The target is a carrier domain-containing protein from Bacillota.

Its sequence: MERKEIIEKLIEFASLAFKVDASTLSEDTNLNELGTASMQRVSMTASIENEFDVMIPVARFGQFETISKLADYIEEEA

The starting antibody Fv, with heavy (HC) and light (LC) chains each numbered sequentially: VH: EVQLVESGGGLVQPGGSLRLSCAASGFSIGDAQLHWVRQAPGKGLEWVAYIIAPLNFRYYADSVKGRFTISADTSKNTAYLQMNSLRAEDTAVYYCARGQFIEISPYEDLFIIDYWGQGTLVTVSS VL: DIQMTQSPSSLSASVGDRVTITCRASQSIDEALAWYQQKPGKAPKLLIYSADKLHSGVPSRFSGSRSGTDFTLTISSLQPEDFATYYCQQTFMRPYTFGQGTKVEIK

This is the structural model for those sequences.
Amino acid sequence: MERKEIIEKLIEFASLAFKVDASTLSEDTNLNELGTASMQRVSMTASIENEFDVMIPVARFGQFETISKLADYIEEEA
Amino acid sequence: EVQLVESGGGLVQPGGSLRLSCAASGFSIGDAQLHWVRQAPGKGLEWVAYIIAPLNFRYYADSVKGRFTISADTSKNTAYLQMNSLRAEDTAVYYCARGQFIEISPYEDLFIIDYWGQGTLVTVSS
Amino acid sequence: DIQMTQSPSSLSASVGDRVTITCRASQSIDEALAWYQQKPGKAPKLLIYSADKLHSGVPSRFSGSRSGTDFTLTISSLQPEDFATYYCQQTFMRPYTFGQGTKVEIK
Repeated sequence: MERKEIIEKLIEFASLAFKVDASTLSEDTNLNELGTASMQRVSMTASIENEFDVMIPVARFGQFETISKLADYIEEEA
Repeated sequence: EVQLVESGGGLVQPGGSLRLSCAASGFSIGDAQLHWVRQAPGKGLEWVAYIIAPLNFRYYADSVKGRFTISADTSKNTAYLQMNSLRAEDTAVYYCARGQFIEISPYEDLFIIDYWGQGTLVTVSS
Repeated sequence: DIQMTQSPSSLSASVGDRVTITCRASQSIDEALAWYQQKPGKAPKLLIYSADKLHSGVPSRFSGSRSGTDFTLTISSLQPEDFATYYCQQTFMRPYTFGQGTKVEIK
């Protein structure tokens, strides 16, 4: 899967998890600023794990910060 | 008061099916995760599956994957475990439990299981 | 899967004794370790989460600590109600595996 497609999926997942319009998101969006509820971060990690067959411990999700950094991780682990 | 009540256990033949229920009260399962954990007689605890109800996201231990299905009905505040193709090694007390994620430091979330039901016994024997 | 190796598998102790139970993770799990108490015929009860944080209503004689992938549950002065089986669980990543348990018995 190309990086462009990974980023498009990550934007979709962030839009769903954090309940924001996908058009307001980019690969540089800081995910830690989108929402305050733990379940929103859990939801996004679950979507990523299911789509890309990678493992993301919820406890470490905040360390990625941006969609671009998540895409880097997914490319390395996929 | 948080309560979880399992039901539906019983005796079943190998290859048979059984559906367990976990009725929750004192919280909404839509705000939490529901887990199934089992304990074979005289043995330790084995994590089986969980569901994040609003996402219908499910994950299964390898020992039950393809045979068990976890589901939830948020309108009834109840989770279910459909167990198919049952084997002798599935004999256990099955607990449902509430899982919650809590933020223990900025953007660092930790999972806890803070409440358990009483368990329901499933015996798989000819 | 992350394997949790718990030791000892059983121990005998007297009321008032200091009891230490250990749990080792097969890989890093940060602080994502819980301890449970289970009495015969009862469901497990959460004691400690995040390696060293006491769950609400749990007596202060219970404590947890971490050194790398080694985790310790300590009961500073064993009480009659503390005779039970204790389990650790990693809460870092699925599947959320348990240790095999430690039975604490009356000497």

Every structure here is computed rather than measured, so read each effect on binding as a prediction.

Introduced into the binder in round one, HC glutamine 100 to alanine, HC phenylalanine 101 to leucine and LC arginine 94 to valine give a predicted affinity that is severely compromised. HC Gln100 had no steady contact, but HC Phe101 lay against the target's Val42 and Val58, and LC Arg94 formed a salt bridge with its Glu49. The variant finds no reliable pose, so we cannot say which loss matters. The starting design remains the incumbent, our best so far.

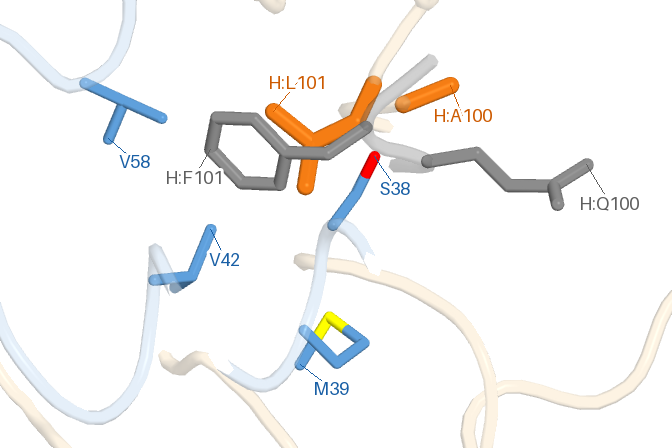
HC Phe101 to leucine and Gln100 to alanine near target Ser38, Met39, Val42 and Val58, with old side chains gray, new ones orange and the target blue. Here and below, any dashes link polar atoms that lie close in one sampled model; a bond that most other predictions lack is treated as absent in the text.

Model output for round two, HC leucine 55 to serine with HC phenylalanine 101 to tyrosine: impaired binding. The small serine only grazes target Ser43, where leucine sat firmly. Tyrosine keeps target Val42 but trades Val58 for Met39, perhaps because its hydroxyl suits the greasy valine patch poorly. We keep neither swap.

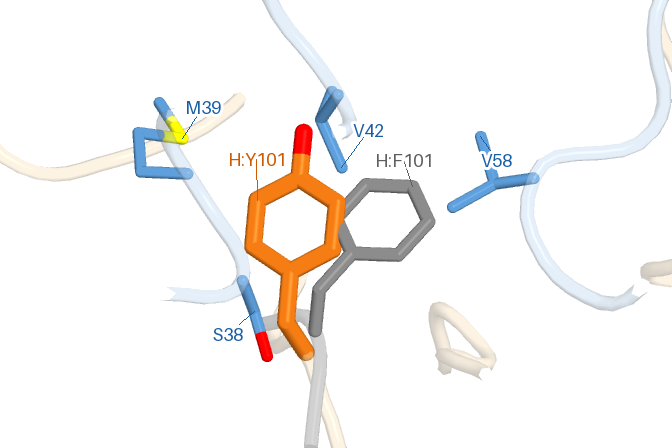
HC Phe101 to tyrosine, with target Ser38, Met39, Val42 and Val58.

Provided round three's HC isoleucine 52 to glutamate and HC tyrosine 107 to phenylalanine are present, the binder's hold is predicted to tighten. Position 52 brushes the target both before and after. Without its hydroxyl, the ring at 107 keeps target Asn32 and also leans on Arg41. Farther off, HC Tyr59 gains a hydrogen bond to target Asn50, and LC Arg94 one to the backbone of target Val42. The pair shares the credit and gives us a new incumbent.

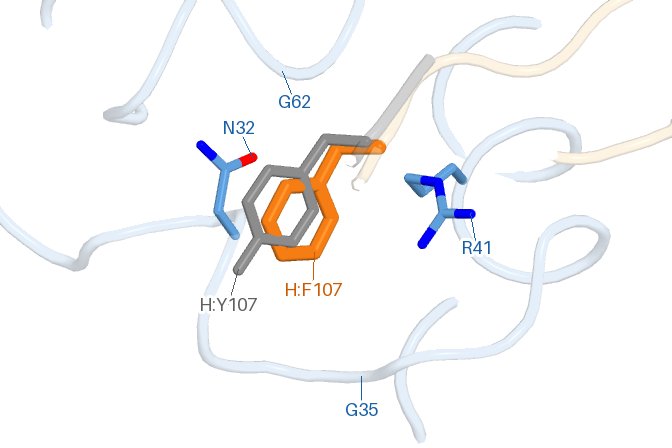
HC Tyr107 to phenylalanine, with target Asn32, Gly35, Arg41 and Gly62.

In round four, due to LC alanine 32 to valine and LC phenylalanine 92 to leucine, the modeled interaction is badly undermined. Phenylalanine covered target Pro57, Ala59 and Arg60. Leucine rests only on Pro57, though its backbone bonds to Val58 and Ala59, and the new valine moves against Ala59. Meanwhile, HC Phe57 and Tyr59 both let go of target Asn50. The added bulk at LC 32 may be shifting the whole binder, and the pair is dropped.

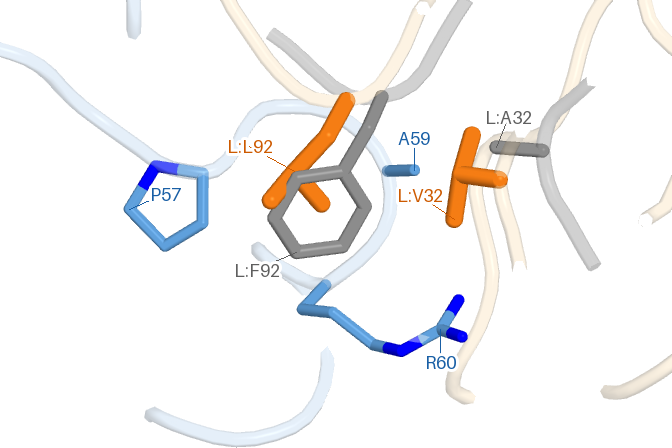
LC Phe92 to leucine and Ala32 to valine, with target Pro57, Ala59 and Arg60.

By the model's reckoning, round five's variant, HC phenylalanine 101 to leucine plus HC phenylalanine 111 to tryptophan, is a weaker binder than the incumbent. Leucine leaves target Val58 for Ser38 and Met39, while tryptophan newly reaches Val42. LC Arg94 loses its hydrogen bonds to target Val42 and Thr45. The new nonpolar contacts apparently fail to repay these losses, so the incumbent stays.

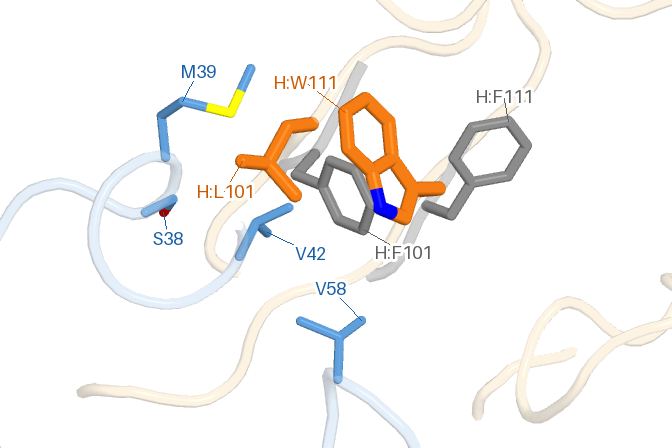
HC Phe101 to leucine and Phe111 to tryptophan, with target Ser38, Met39, Val42 and Val58.

Round six introduces HC phenylalanine 111 to tryptophan, LC phenylalanine 92 to leucine and LC arginine 94 to leucine, and predicted affinity is deeply compromised. No trustworthy pose emerges. My suspect is the loss of the arginine, which tied together target Val42, Thr45 and Glu49 through polar bonds that a leucine side chain cannot make. All three swaps are discarded.

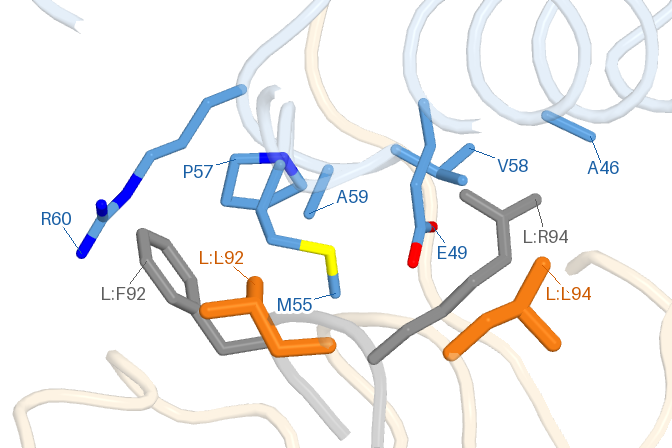
LC Phe92 and Arg94 each changed to leucine, with target Ala46, Glu49, Met55 and Pro57 through Arg60.

For round seven, HC phenylalanine 107 to threonine with HC aspartate 109 to glutamine, the model reports greatly impaired binding. Threonine barely reaches target Asn32 and leaves Arg41. Glutamine still touches Arg41, but aspartate's salt bridge to it is gone, as is the hydrogen bond to target Ser38. That arginine seems to want both a ring and a negative charge nearby, and the incumbent retains them.

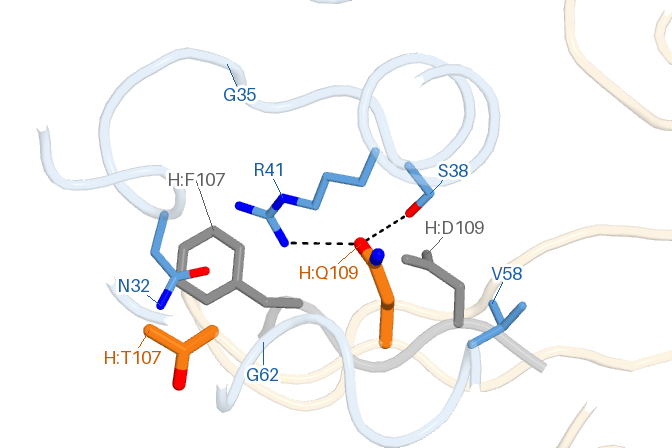
HC Asp109 to glutamine and Phe107 to threonine, with target Asn32, Ser38, Arg41 and Val58.

Provided round eight's LC lysine 53 to tyrosine, LC histidine 55 to tryptophan and LC threonine 91 to serine are in place, the model expects the hold to tighten. None of these positions steadily touches the target, before or after, so the contacts offer no explanation. All three join the incumbent.

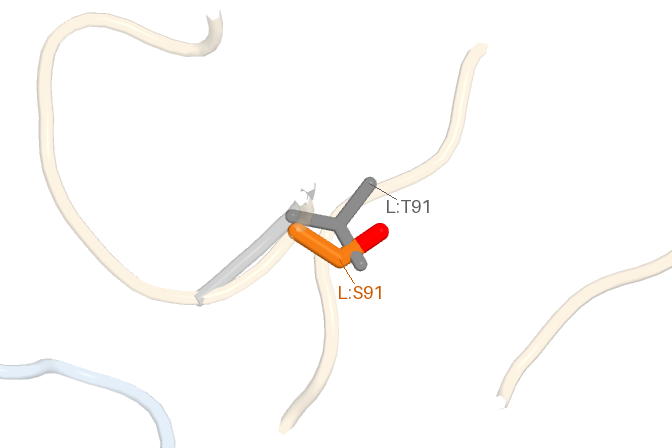
LC Thr91 to serine, with no target residue close enough to draw.

Round nine brings HC glutamate 108 to valine and LC phenylalanine 92 to leucine, and with them the computed interaction is reinforced. Glutamate only skimmed target Ala59, whereas valine settles against it, a sensible partner for a methyl group. Leucine keeps just target Pro57, but HC Glu52, Leu55 and Asp109 pick up target Val42, Ser43 and Val58, respectively. Notice that this same leucine appeared in two losing variants, so context seems to matter. Both swaps are carried forward.

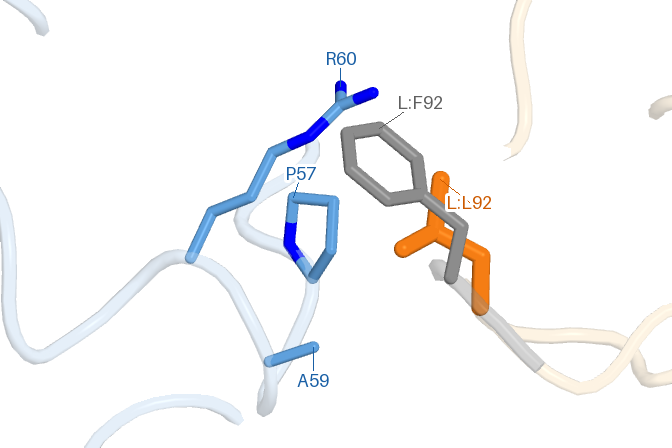
LC Phe92 to leucine, with target Pro57, Ala59 and Arg60.

Round ten combines HC phenylalanine 57 to histidine, HC phenylalanine 107 to tyrosine and LC methionine 93 to serine, which the model reckons a much weaker binder than the incumbent. Histidine gains a hydrogen bond to target Ser47, and tyrosine one to the backbone of target Asn32. But histidine gives up target Asn50, serine gives up Pro57, and HC Val108 slips off Ala59. Exposed hydrogen bonds compete with water and may be poor payment for lost packing. Nothing is kept.

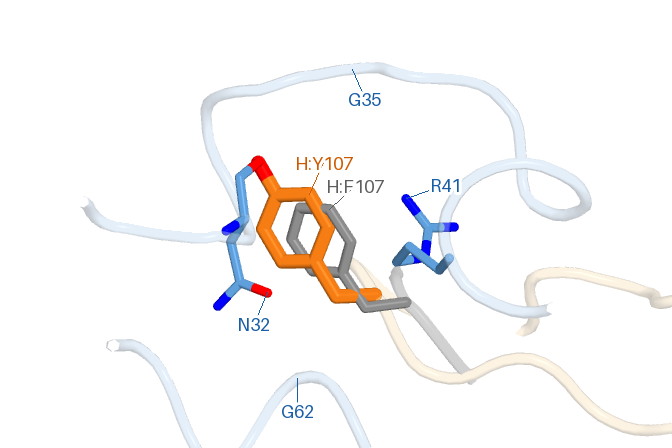
HC Phe107 to tyrosine, with target Asn32, Gly35, Arg41 and Gly62.

Introduced in round eleven, LC aspartate 30 to asparagine and LC leucine 92 to isoleucine leave the predicted affinity heavily compromised. Asparagine has aspartate's shape without its charge, and the salt bridge to target Arg60 fades to a glancing touch. Isoleucine, branched nearer the backbone, comes off target Pro57 and makes only a backbone bond to Val58. Either could be responsible, and the incumbent stands.

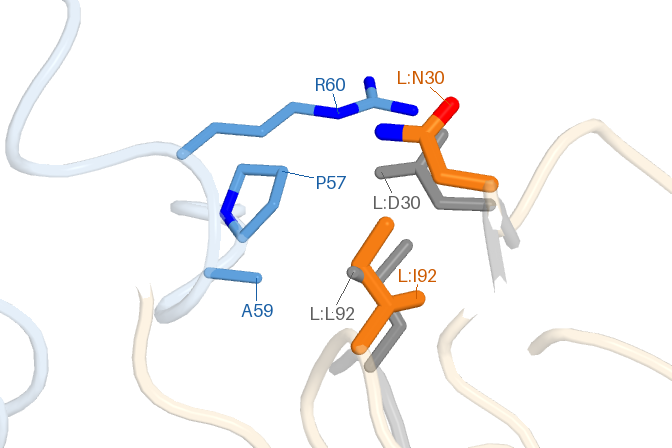
LC Leu92 to isoleucine and Asp30 to asparagine, with target Pro57, Ala59 and Arg60.

Model output for round twelve, HC glutamate 103 to proline with HC aspartate 109 to glutamate: strongly impaired binding. Proline forfeits a salt bridge to target Arg41. The longer acid at 109 preserves the bonds to target Ser38 and Arg41 but loses Val58, and HC Phe107 and Val108 leave target Arg41 and Ala59. Keeping one charge is apparently not enough when the loop's fit changes, so we set both aside.

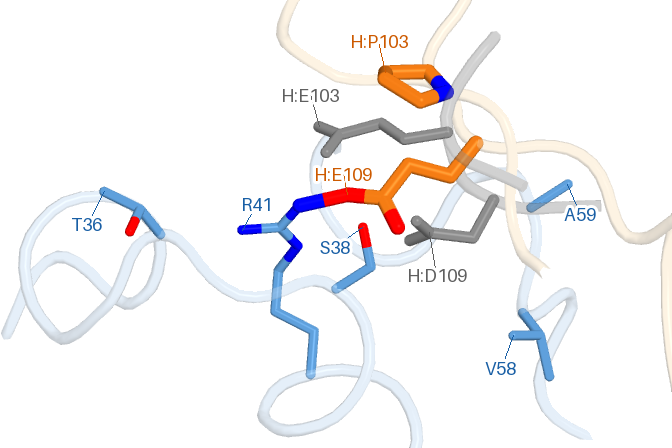
HC Asp109 to glutamate and Glu103 to proline, with target Ser38, Arg41, Val58 and Ala59.

With round thirteen's HC glutamate 52 to glutamine, HC leucine 55 to glycine and LC aspartate 30 to serine, the hold is expected to loosen sharply. Glutamine drifts from target Val42 to Met39. Glycine has no side chain to offer target Leu16 and Ser43, and serine abandons Arg60. That salt bridge has now vanished in two losing variants, which is suggestive, though never tested alone. The incumbent is unchanged.

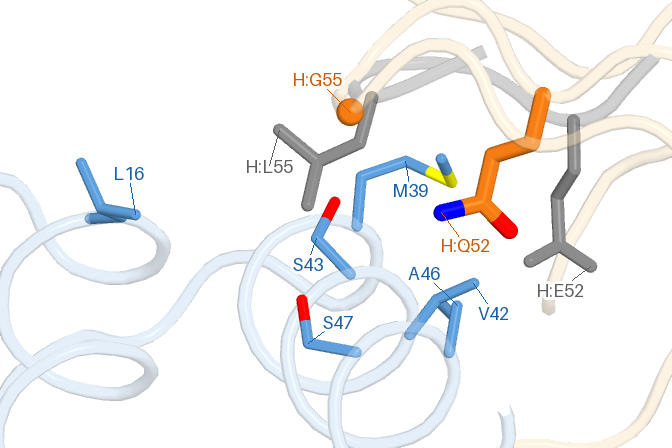
HC Glu52 to glutamine and Leu55 to glycine, with target Leu16, Met39, Val42 and Ser43.

In round fourteen, due to HC aspartate 31 to serine and HC phenylalanine 57 to methionine, the predicted interaction is seriously undermined. Position 31 has no steady contact either way. Methionine keeps target Ala46 and Asn50 but misses Ser47, and HC Leu55 loses target Leu16. A flat ring may cover this helix better than a flexible chain, although these changes only partly explain so large a drop. We pass on both.

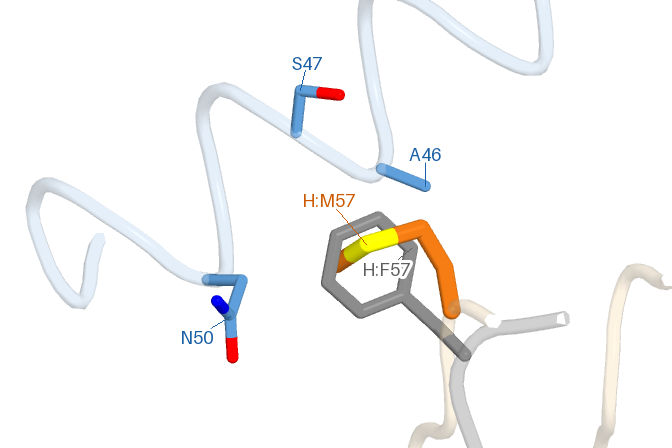
HC Phe57 to methionine, with target Ala46, Ser47 and Asn50.

By the model's reckoning, round fifteen's HC phenylalanine 57 to valine, HC phenylalanine 101 to leucine and LC arginine 94 to proline make a weaker binder than the incumbent. Valine holds only target Ala46, leucine again leaves Val58, and proline exchanges arginine's polar network for contact with Met55. A pose survives, so the arginine is not indispensable for docking. New contacts, including HC Tyr59 on target Met55, may cushion the loss, but the swaps are not kept.

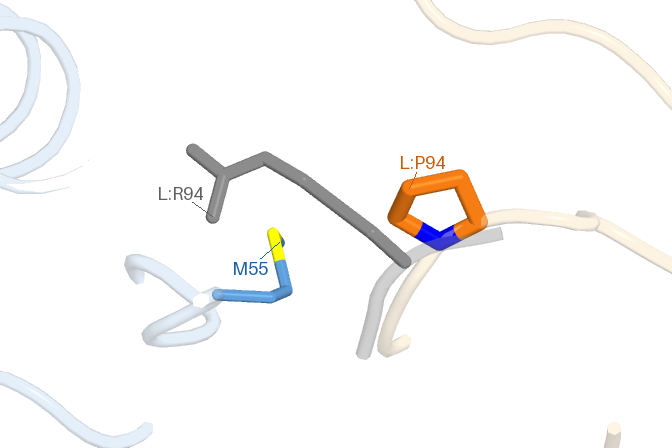
LC Arg94 to proline beside target Met55, with the old binder laid onto the new pose.

The best design overall is therefore round nine's, with a confidently modeled interface and far better predicted binding than the start. It carries HC Glu52, Phe107 and Val108, and LC Tyr53, Trp55, Ser91 and Leu92.

Its sequence: VH: EVQLVESGGGLVQPGGSLRLSCAASGFSIGDAQLHWVRQAPGKGLEWVAYIEAPLNFRYYADSVKGRFTISADTSKNTAYLQMNSLRAEDTAVYYCARGQFIEISPFVDLFIIDYWGQGTLVTVSS VL: DIQMTQSPSSLSASVGDRVTITCRASQSIDEALAWYQQKPGKAPKLLIYSADYLWSGVPSRFSGSRSGTDFTLTISSLQPEDFATYYCQQSLMRPYTFGQGTKVEIK

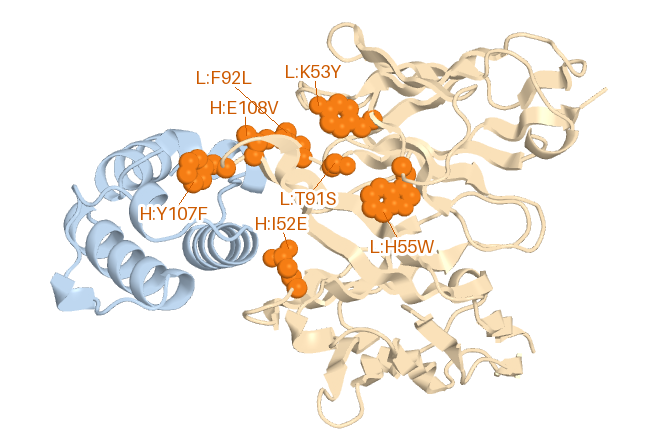
The whole final complex, target pale blue and binder pale orange, with side chains that differ from the start as orange spheres.

So what does this target want? Remembering that no swap was tested alone, the predictions favor a nonpolar footprint with complementary charges. That means acids at HC 103 and 109 for target Arg41, aspartate at LC 30 for Arg60, and arginine at LC 94 for Glu49, Thr45 and the Val42 backbone.

They favor phenylalanine at HC 57 over the target's Ala46, Ser47 and Asn50, at HC 101 on Val42 and Val58, and at HC 107 beside Asn32 and Arg41. HC Tyr59 adds a hydrogen bond to target Asn50. Aliphatic side chains complete the fit, with HC Leu55 on target Leu16 and Ser43, HC Val108 on Ala59, and LC Leu92 and Met93 around Pro57.

The predictions discourage neutralizing the paired charges, replacing those three rings, shrinking HC 55, or trading snug packing for an exposed hydrogen bond.